# Editing a minibinder against a DUF305 domain protein

The target is a DUF305 domain-containing protein from Actinomycetes.

Target sequence: MFAQMMVPHHVQAVEMSDLILAKDDIDPRVVTLAEEIKAAQKPEIDTLNTMLETWGMPQAATDGMSMGHGGHMDGMMTEEDMQALEAATGPDASRLFLEQMIVHHEGAVEMAQAQVDSGVNPDAVAMAQAIIDTQNGEIETMRDILLSL

Starting minibinder sequence: SRRALRERLEEEMKPAQERFFEVLASENEAAIEAELAALEAAKERLKRIPGARGHVSFIHILIEVLESALARVRAQ

Co-folded model of the target and the binder:
Amino acid sequence: MFAQMMVPHHVQAVEMSDLILAKDDIDPRVVTLAEEIKAAQKPEIDTLNTMLETWGMPQAATDGMSMGHGGHMDGMMTEEDMQALEAATGPDASRLFLEQMIVHHEGAVEMAQAQVDSGVNPDAVAMAQAIIDTQNGEIETMRDILLSL
Amino acid sequence: SRRALRERLEEEMKPAQERFFEVLASENEAAIEAELAALEAAKERLKRIPGARGHVSFIHILIEVLESALARVRAQ
């Protein structure tokens, strides 16, 4: 459950990062952050998928998107949210990316916390705790950038 | 250049992922200890490179899982 939900969540974070990196006139700190998110989360997707295979569990439903229902469940961006990010430019895009990615990361922390609280696989629990640590650090960074925009 | 160094370290991360699962599955104390030392050294090198925090974050995850595994092996 944890890995199955976290894979599409991470895939969307990479997609959001690709969208912002394709734009001009983006705050350099946001560019750096998007690059760092990709560098961490792409290999995390591979690791999560391999863990699913090792545990004999179903792979994540798609390598694409999970469609959110009612907006911010699990922190996932809706198709409308993604379209807004794609359409945004310059300083507005920098702010929107940070706002969306904070919500997205908070959803990941929530999912990972559930695994820490209730999970029985010690490797999955350890990974979930490590994800909480890194995602919280990134949220702090994003909030700091957002306040200084 | 720093870009060239980052690219070189990223290529090293792929074998680290493969070793990670082999070492984790082994449940072998010495193998886990050796891989942790290698990952800690890689983490320290990456920390000195601006823009490599994503790579550090990934290595941190591998370290935490292997440390948990090591503690379990030692408790047996």

All structures and binding effects described here are inferred by computation, not observed in experiments.

Design 1. The edit F58Y, in binder helix 3, is likely to benefit binding relative to the starting design. The ring still rests against target P43 and E44, and its new hydroxyl hydrogen-bonds to target T47, plausibly adding a polar anchor at no cost in packing. Binder H60 also gains contact with target A130 and a hydrogen bond to D133. This design becomes the parent, the best so far and the basis for further edits.

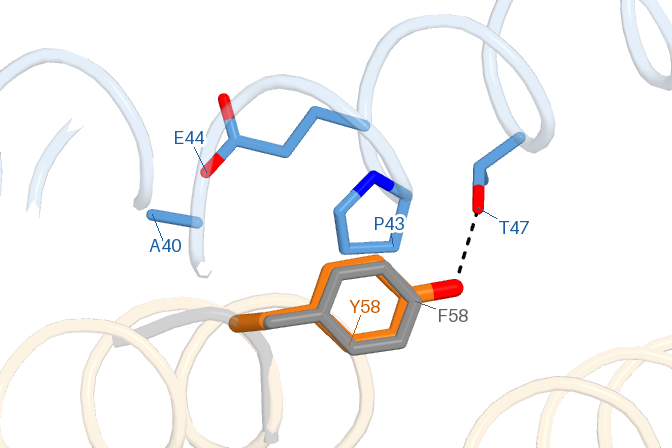
F58Y beside target A40, P43, E44 and T47, with the old side chain in gray, the new one in orange and target residues in blue. In every panel, a dashed line is a polar contact in that particular model; the discussion ignores those that don't recur across predictions.

Design 2. Here F21N, R53G and S57T lower predicted binding. In helix 1, F21 lies across target T47, T50 and M51, whereas the smaller, polar asparagine reaches only T50. In helix 3, glycine gives up the salt bridge from R53 to target E36, while T57 keeps target T134 and adds A40. The lost ring and charge pair are plausible causes, although the edits cannot be separated.

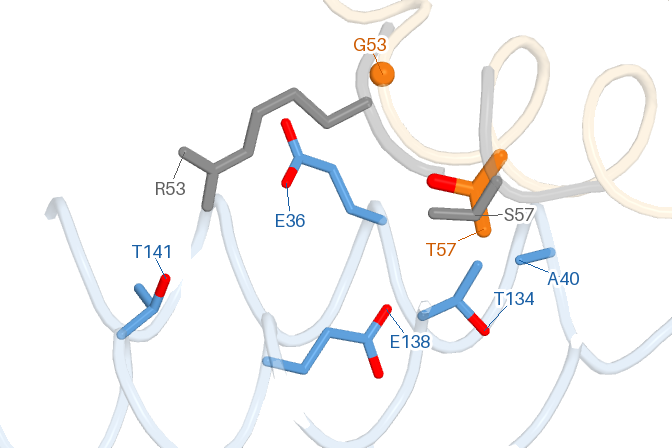
S57T and R53G with target E36, A40, T134, E138 and T141.

Design 3. With R6Y and H60Y, modelled binding comes out stronger than for the parent. Y6, in helix 1, trades a salt bridge with target E35 for packing against E35 and A39. Y60, in helix 3, retains histidine's contacts with target A130 and T134 and its hydrogen bond to D133, and now also packs against D133. Broader ring contact may explain the gain, and both edits pass into the new parent.

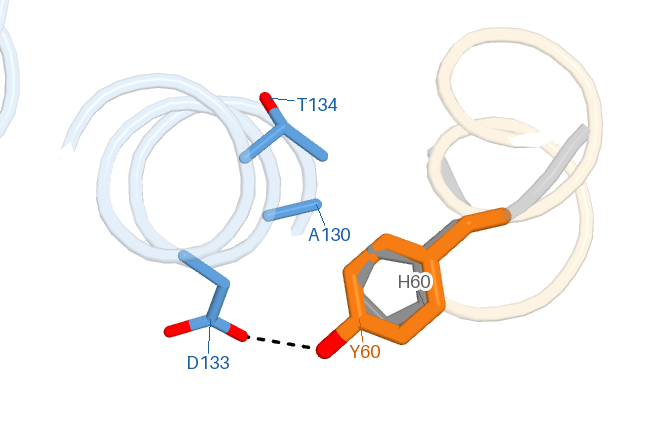
H60Y with target A130, D133 and T134.

Design 4. For E10S, L24F and Y60R, the prediction is weakened binding. In helix 1, S10 loses a marginal contact with target A39, while F24 keeps target D123 and adds M51 and T54. However, binder F20 and F21 lose M51, as though the new ring displaces them. R60 holds no stable contact, although it could in principle pair with target D133, which suggests that opposite charge does not readily replace the tyrosine.

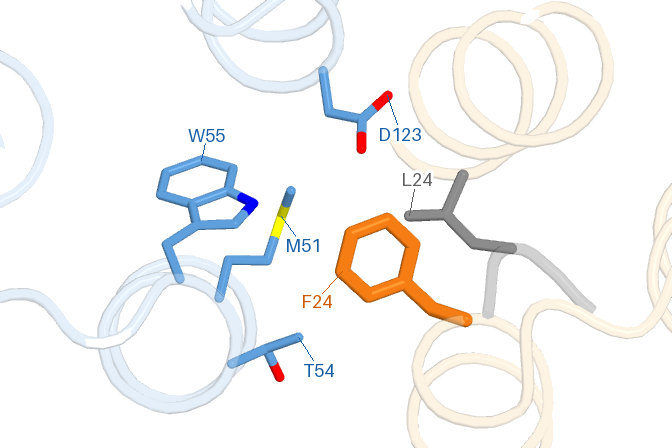
L24F with target M51, T54, W55 and D123.

Design 5. The reversions Y58F and Y60H are likely to be detrimental relative to the parent. F58 still packs against target P43 and E44 but cannot hydrogen-bond to T47, and H60 only grazes target D133 and T134. The result agrees with design 1 and supports keeping the tyrosines, without showing how much each contributes.

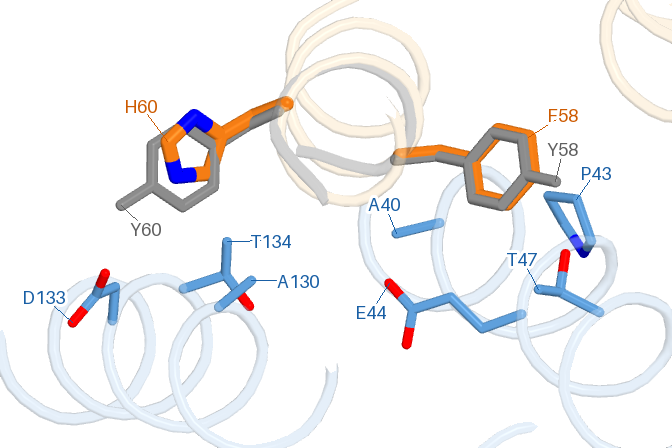
Y58F and Y60H with target P43, E44, T47, A130, D133 and T134.

Design 6. Together, F21G, L24F and R72Q reduce computed binding. Glycine removes the ring that covers target T47, T50 and M51. Q72, in helix 3, stays against target P122 but lacks the charge for a salt bridge with D123. F24 spreads onto target M51, T54 and W55, yet this added surface apparently does not make up for the losses.

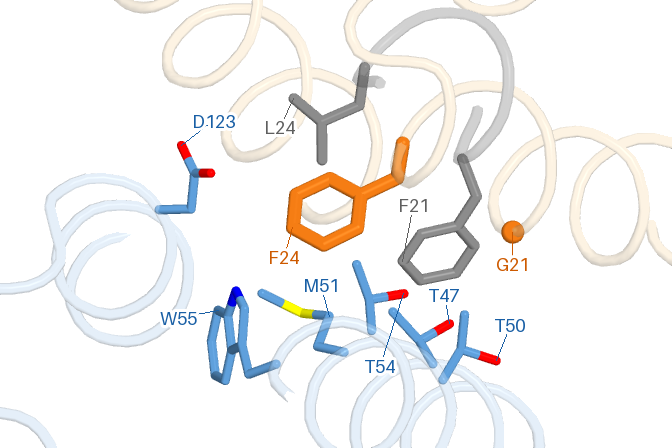
L24F and F21G with target T47, T50, M51, T54, W55 and D123.

Design 7. With Y58F and R72W, predicted binding is far weaker than for the parent. F58 again forfeits the hydrogen bond to target T47. The bulky, neutral W72 finds no lasting contact, so both the packing on target P122 and the salt bridge with D123 disappear. The drop exceeds that of design 5, which also contains Y58F, hinting that the tryptophan is costly.

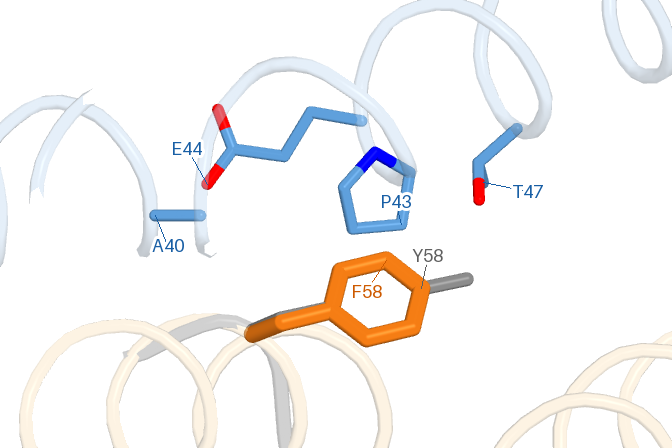
Y58F with target A40, P43, E44 and T47.

Design 8. The combination of E10S, H55Y and Y60T is predicted to weaken binding. S10 is again out of contact, and Y55, in helix 3, meets target A39 just as histidine does. The short T60 retains only target T134, giving up A130 and the hydrogen bond to D133. Binder E64 also comes close to the like-charged D133, so lost coverage and repulsion may both contribute.

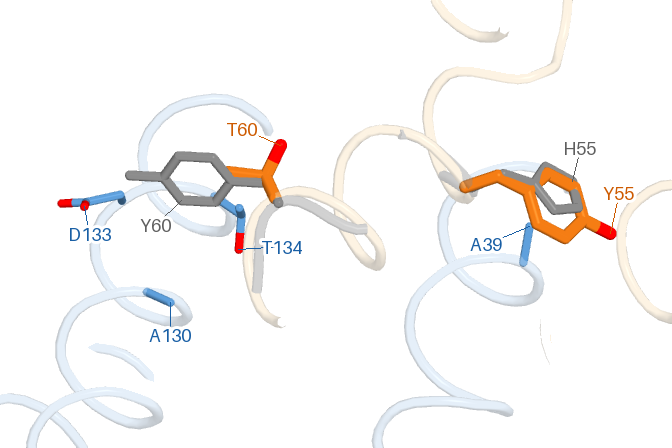
Y60T and H55Y with target A39, A130, D133 and T134.

Design 9. The edit S57N is likely neutral for binding. Asparagine keeps serine's contact with target T134, and its longer amide side chain hydrogen-bonds to E138. Binder R53 gains hydrogen bonds to target T141 and the backbone of G137. These bonds may do little more than replace bonds to water, and the parent is retained.

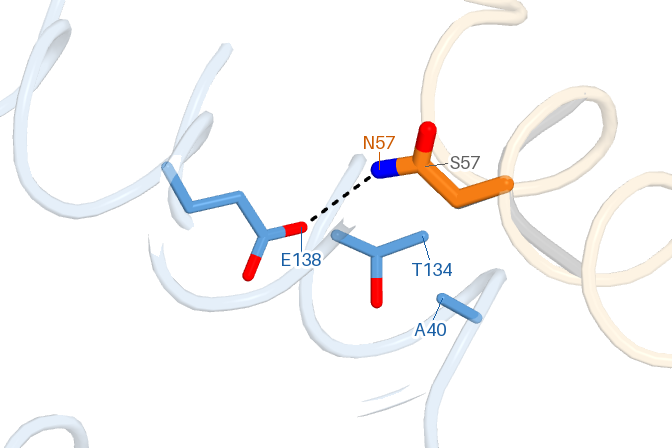
S57N with target A40, T134 and E138.

Design 10. Here E10D, Q17T and S57N raise predicted binding. N57 again bonds to target E138, and binder R53 to target T141. D10 remains at the fringe near target A39. T17, in helix 1, loses glutamine's hydrogen bonds to target T47 and the P43 backbone and only brushes T47. Since S57N alone is neutral, the gain seems to need one or both helix 1 edits, but the contacts do not explain why. All three edits enter the new parent.

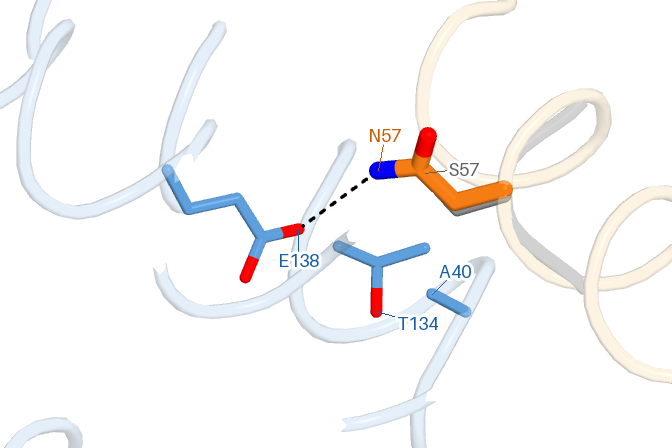
S57N with target A40, T134 and E138.

Design 11. With M13S and I49E, computed binding falls far below that of the parent. Position 13, in helix 1, only skims target P43 before and after, and loop position 49 has no stable target contact. Elsewhere, binder R53, H55 and I61 lose target T141, A39 and M127, respectively. Replacing hydrophobic side chains with polar ones may disturb the binder's own packing, though the contacts do not establish this.

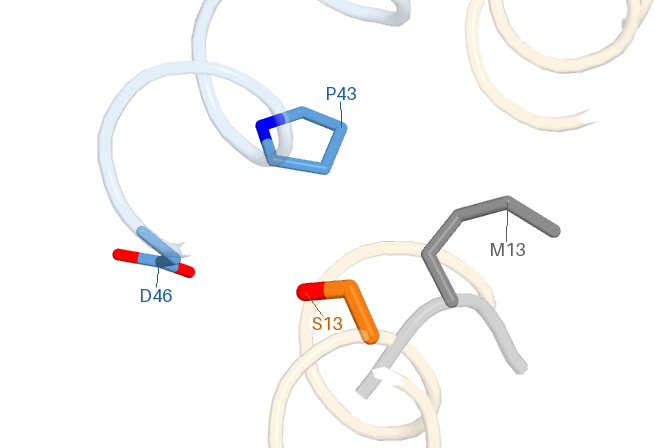
M13S with target P43 and D46.

Design 12. The prediction for D10N and F21G is weakened binding. N10 loses only a faint contact with target A39, whereas G21 vacates T47 and M51 and scarcely reaches T50. Binder L24 and V65 also lose target D123. Every design lacking F21 has fared worse, which suggests that this patch needs the ring, although each also carries other edits.

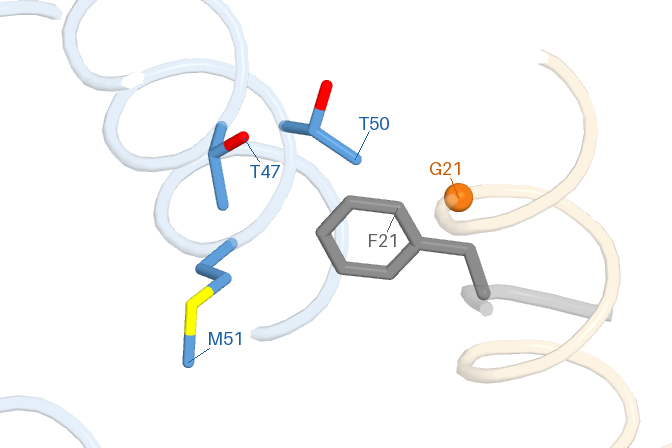
F21G with target T47, T50 and M51.

Design 13. The edits L36I and H55S are likely to harm binding relative to the parent. Binder position 36, in helix 2, has no steady contact with the target in either form. S55 largely loses the packing that histidine makes against target A39, probably because serine is too short, and binder Y6 loses target E35.

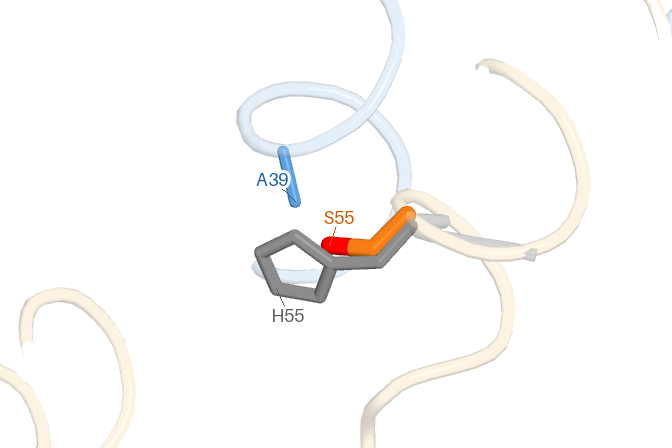
H55S with target A39.

Design 14. Here M13S and E64A lower modelled binding. S13 stays marginal at target P43. In helix 3, E64 packs against target A130, whereas alanine only grazes A126 and A130. Either the shorter reach at position 64 or the missing methionine could be responsible. The decline is smaller than in design 11, hinting that I49E adds to the damage there.

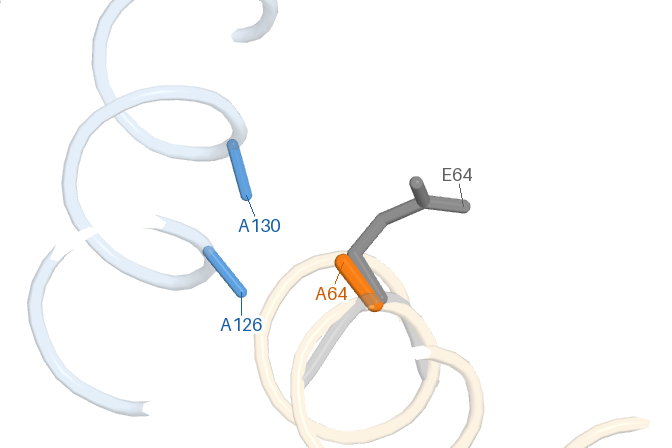
E64A with target A126 and A130.

Design 15. With L36I alone, predicted binding is about equal to that of the parent. The swap preserves size and hydrophobicity at a binder position away from the interface. It is not carried forward, but it points to H55S as the likelier cause of the loss in design 13.

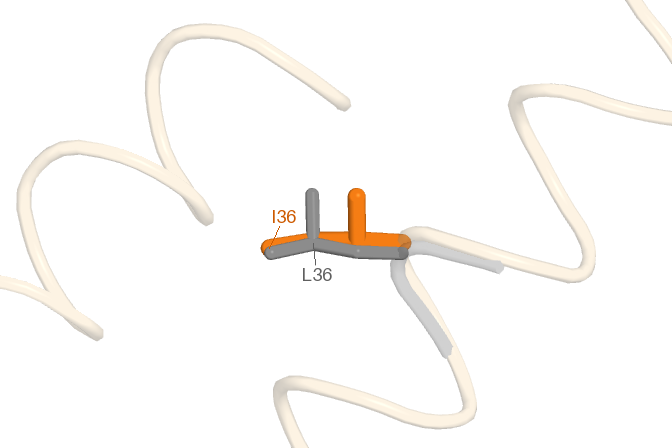
L36I, with no target residue close enough to be drawn.

Design 16. For A42Q, the prediction is essentially unchanged binding. Neither side chain at this helix 2 position engages the target, consistent with the neutral result. Binder Y6 regains contact with target A39 to no clear benefit, and the parent stands.

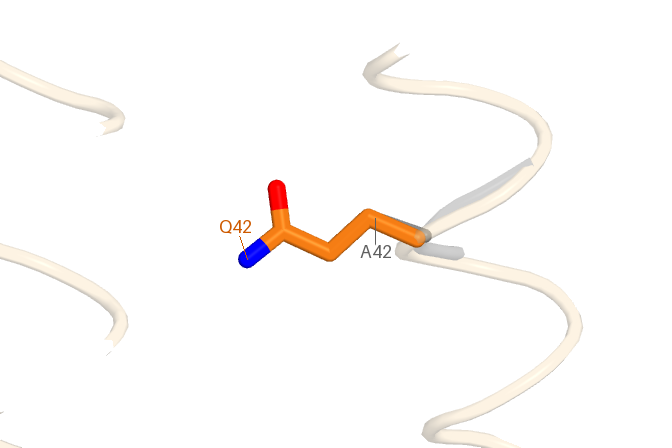
A42Q, with no target residue close enough to be drawn.

Design 17. The edit L24Q is likely to be severely detrimental to binding. Leucine packs against target D123, whereas glutamine hydrogen-bonds to it. Binder R72 loses its packing on target P122, while binder S68 and R53 gain hydrogen bonds to the target backbone. Because the edit stands alone, the result suggests that leucine's nonpolar fit is worth much more than these new bonds, even beside an acidic residue.

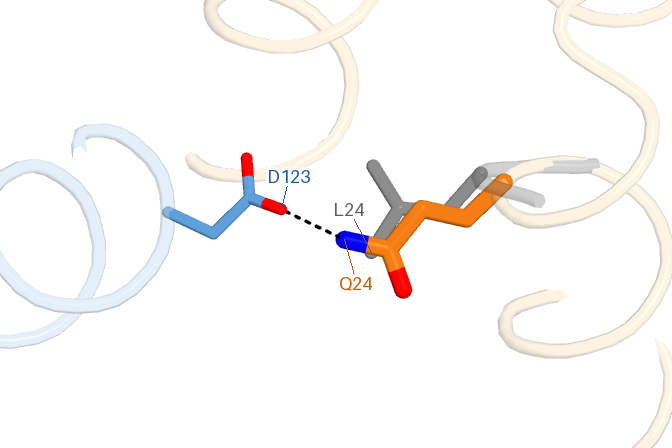
L24Q with target D123.

Design 18. Here E67Q keeps computed binding about steady. This helix 3 position has no persistent target contact as either acid or amide, so removing its charge appears to matter little. The edit is not adopted.

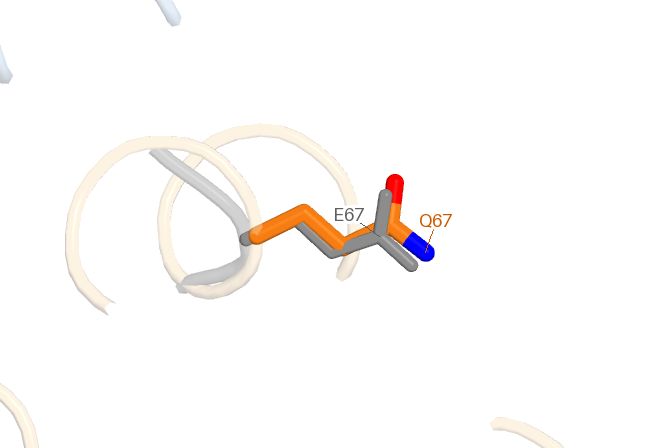
E67Q, with no target residue close enough to be drawn.

The best design overall is design 10, which carries R6Y, E10D, Q17T, S57N, F58Y and H60Y. It is predicted to bind far better than the starting design, and its interface is modelled with confidence.

Final sequence: SRRALYERLDEEMKPATERFFEVLASENEAAIEAELAALEAAKERLKRIPGARGHVNYIYILIEVLESALARVRAQ

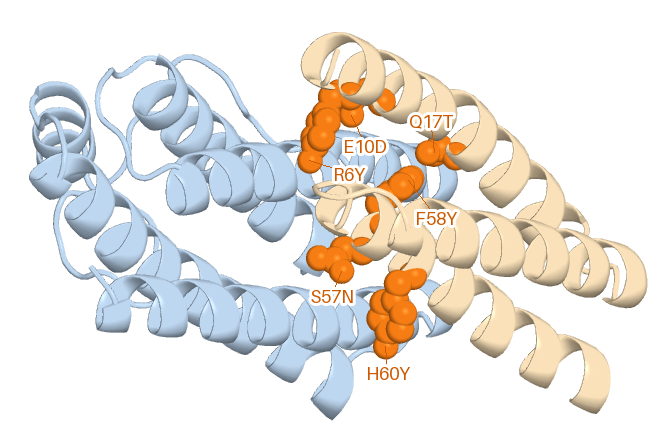
The whole final complex, with the target in pale blue, the binder in pale orange and side chains that differ from the start as orange spheres.

Against this helical target surface, the predictions favor close packing by binder helices 1 and 3, supported by polar contacts that preserve it. On helix 1, they favor aromatic F20 and F21 over target M51, with F21 extending to T47 and T50, and leucine at position 24 against target D123. Binder Y6 and R2 meet target E35 through packing and a salt bridge, respectively.

On helix 3, tyrosine is preferred at positions 58 and 60, where it combines ring packing with hydrogen bonds to target T47 and D133, respectively. Binder I61 and V65, never edited, supply aliphatic packing around target M127. The favored design also keeps positively charged R72 against target D123, long side chains at R53 and E64 that reach target E36 and A130, and the H55 ring on target A39. N57 bonds to target E138, but has no clear predicted benefit alone.

The predictions argue most directly against glutamine at binder position 24 and phenylalanine in place of Y58. Combined edits also caution against shrinking F21, R53, H55 or E64, replacing Y60 or R72, and making M13 or I49 polar. The edits tried at binder positions 36, 42 and 67 change little, and extra hydrogen bonds do not by themselves improve predicted binding.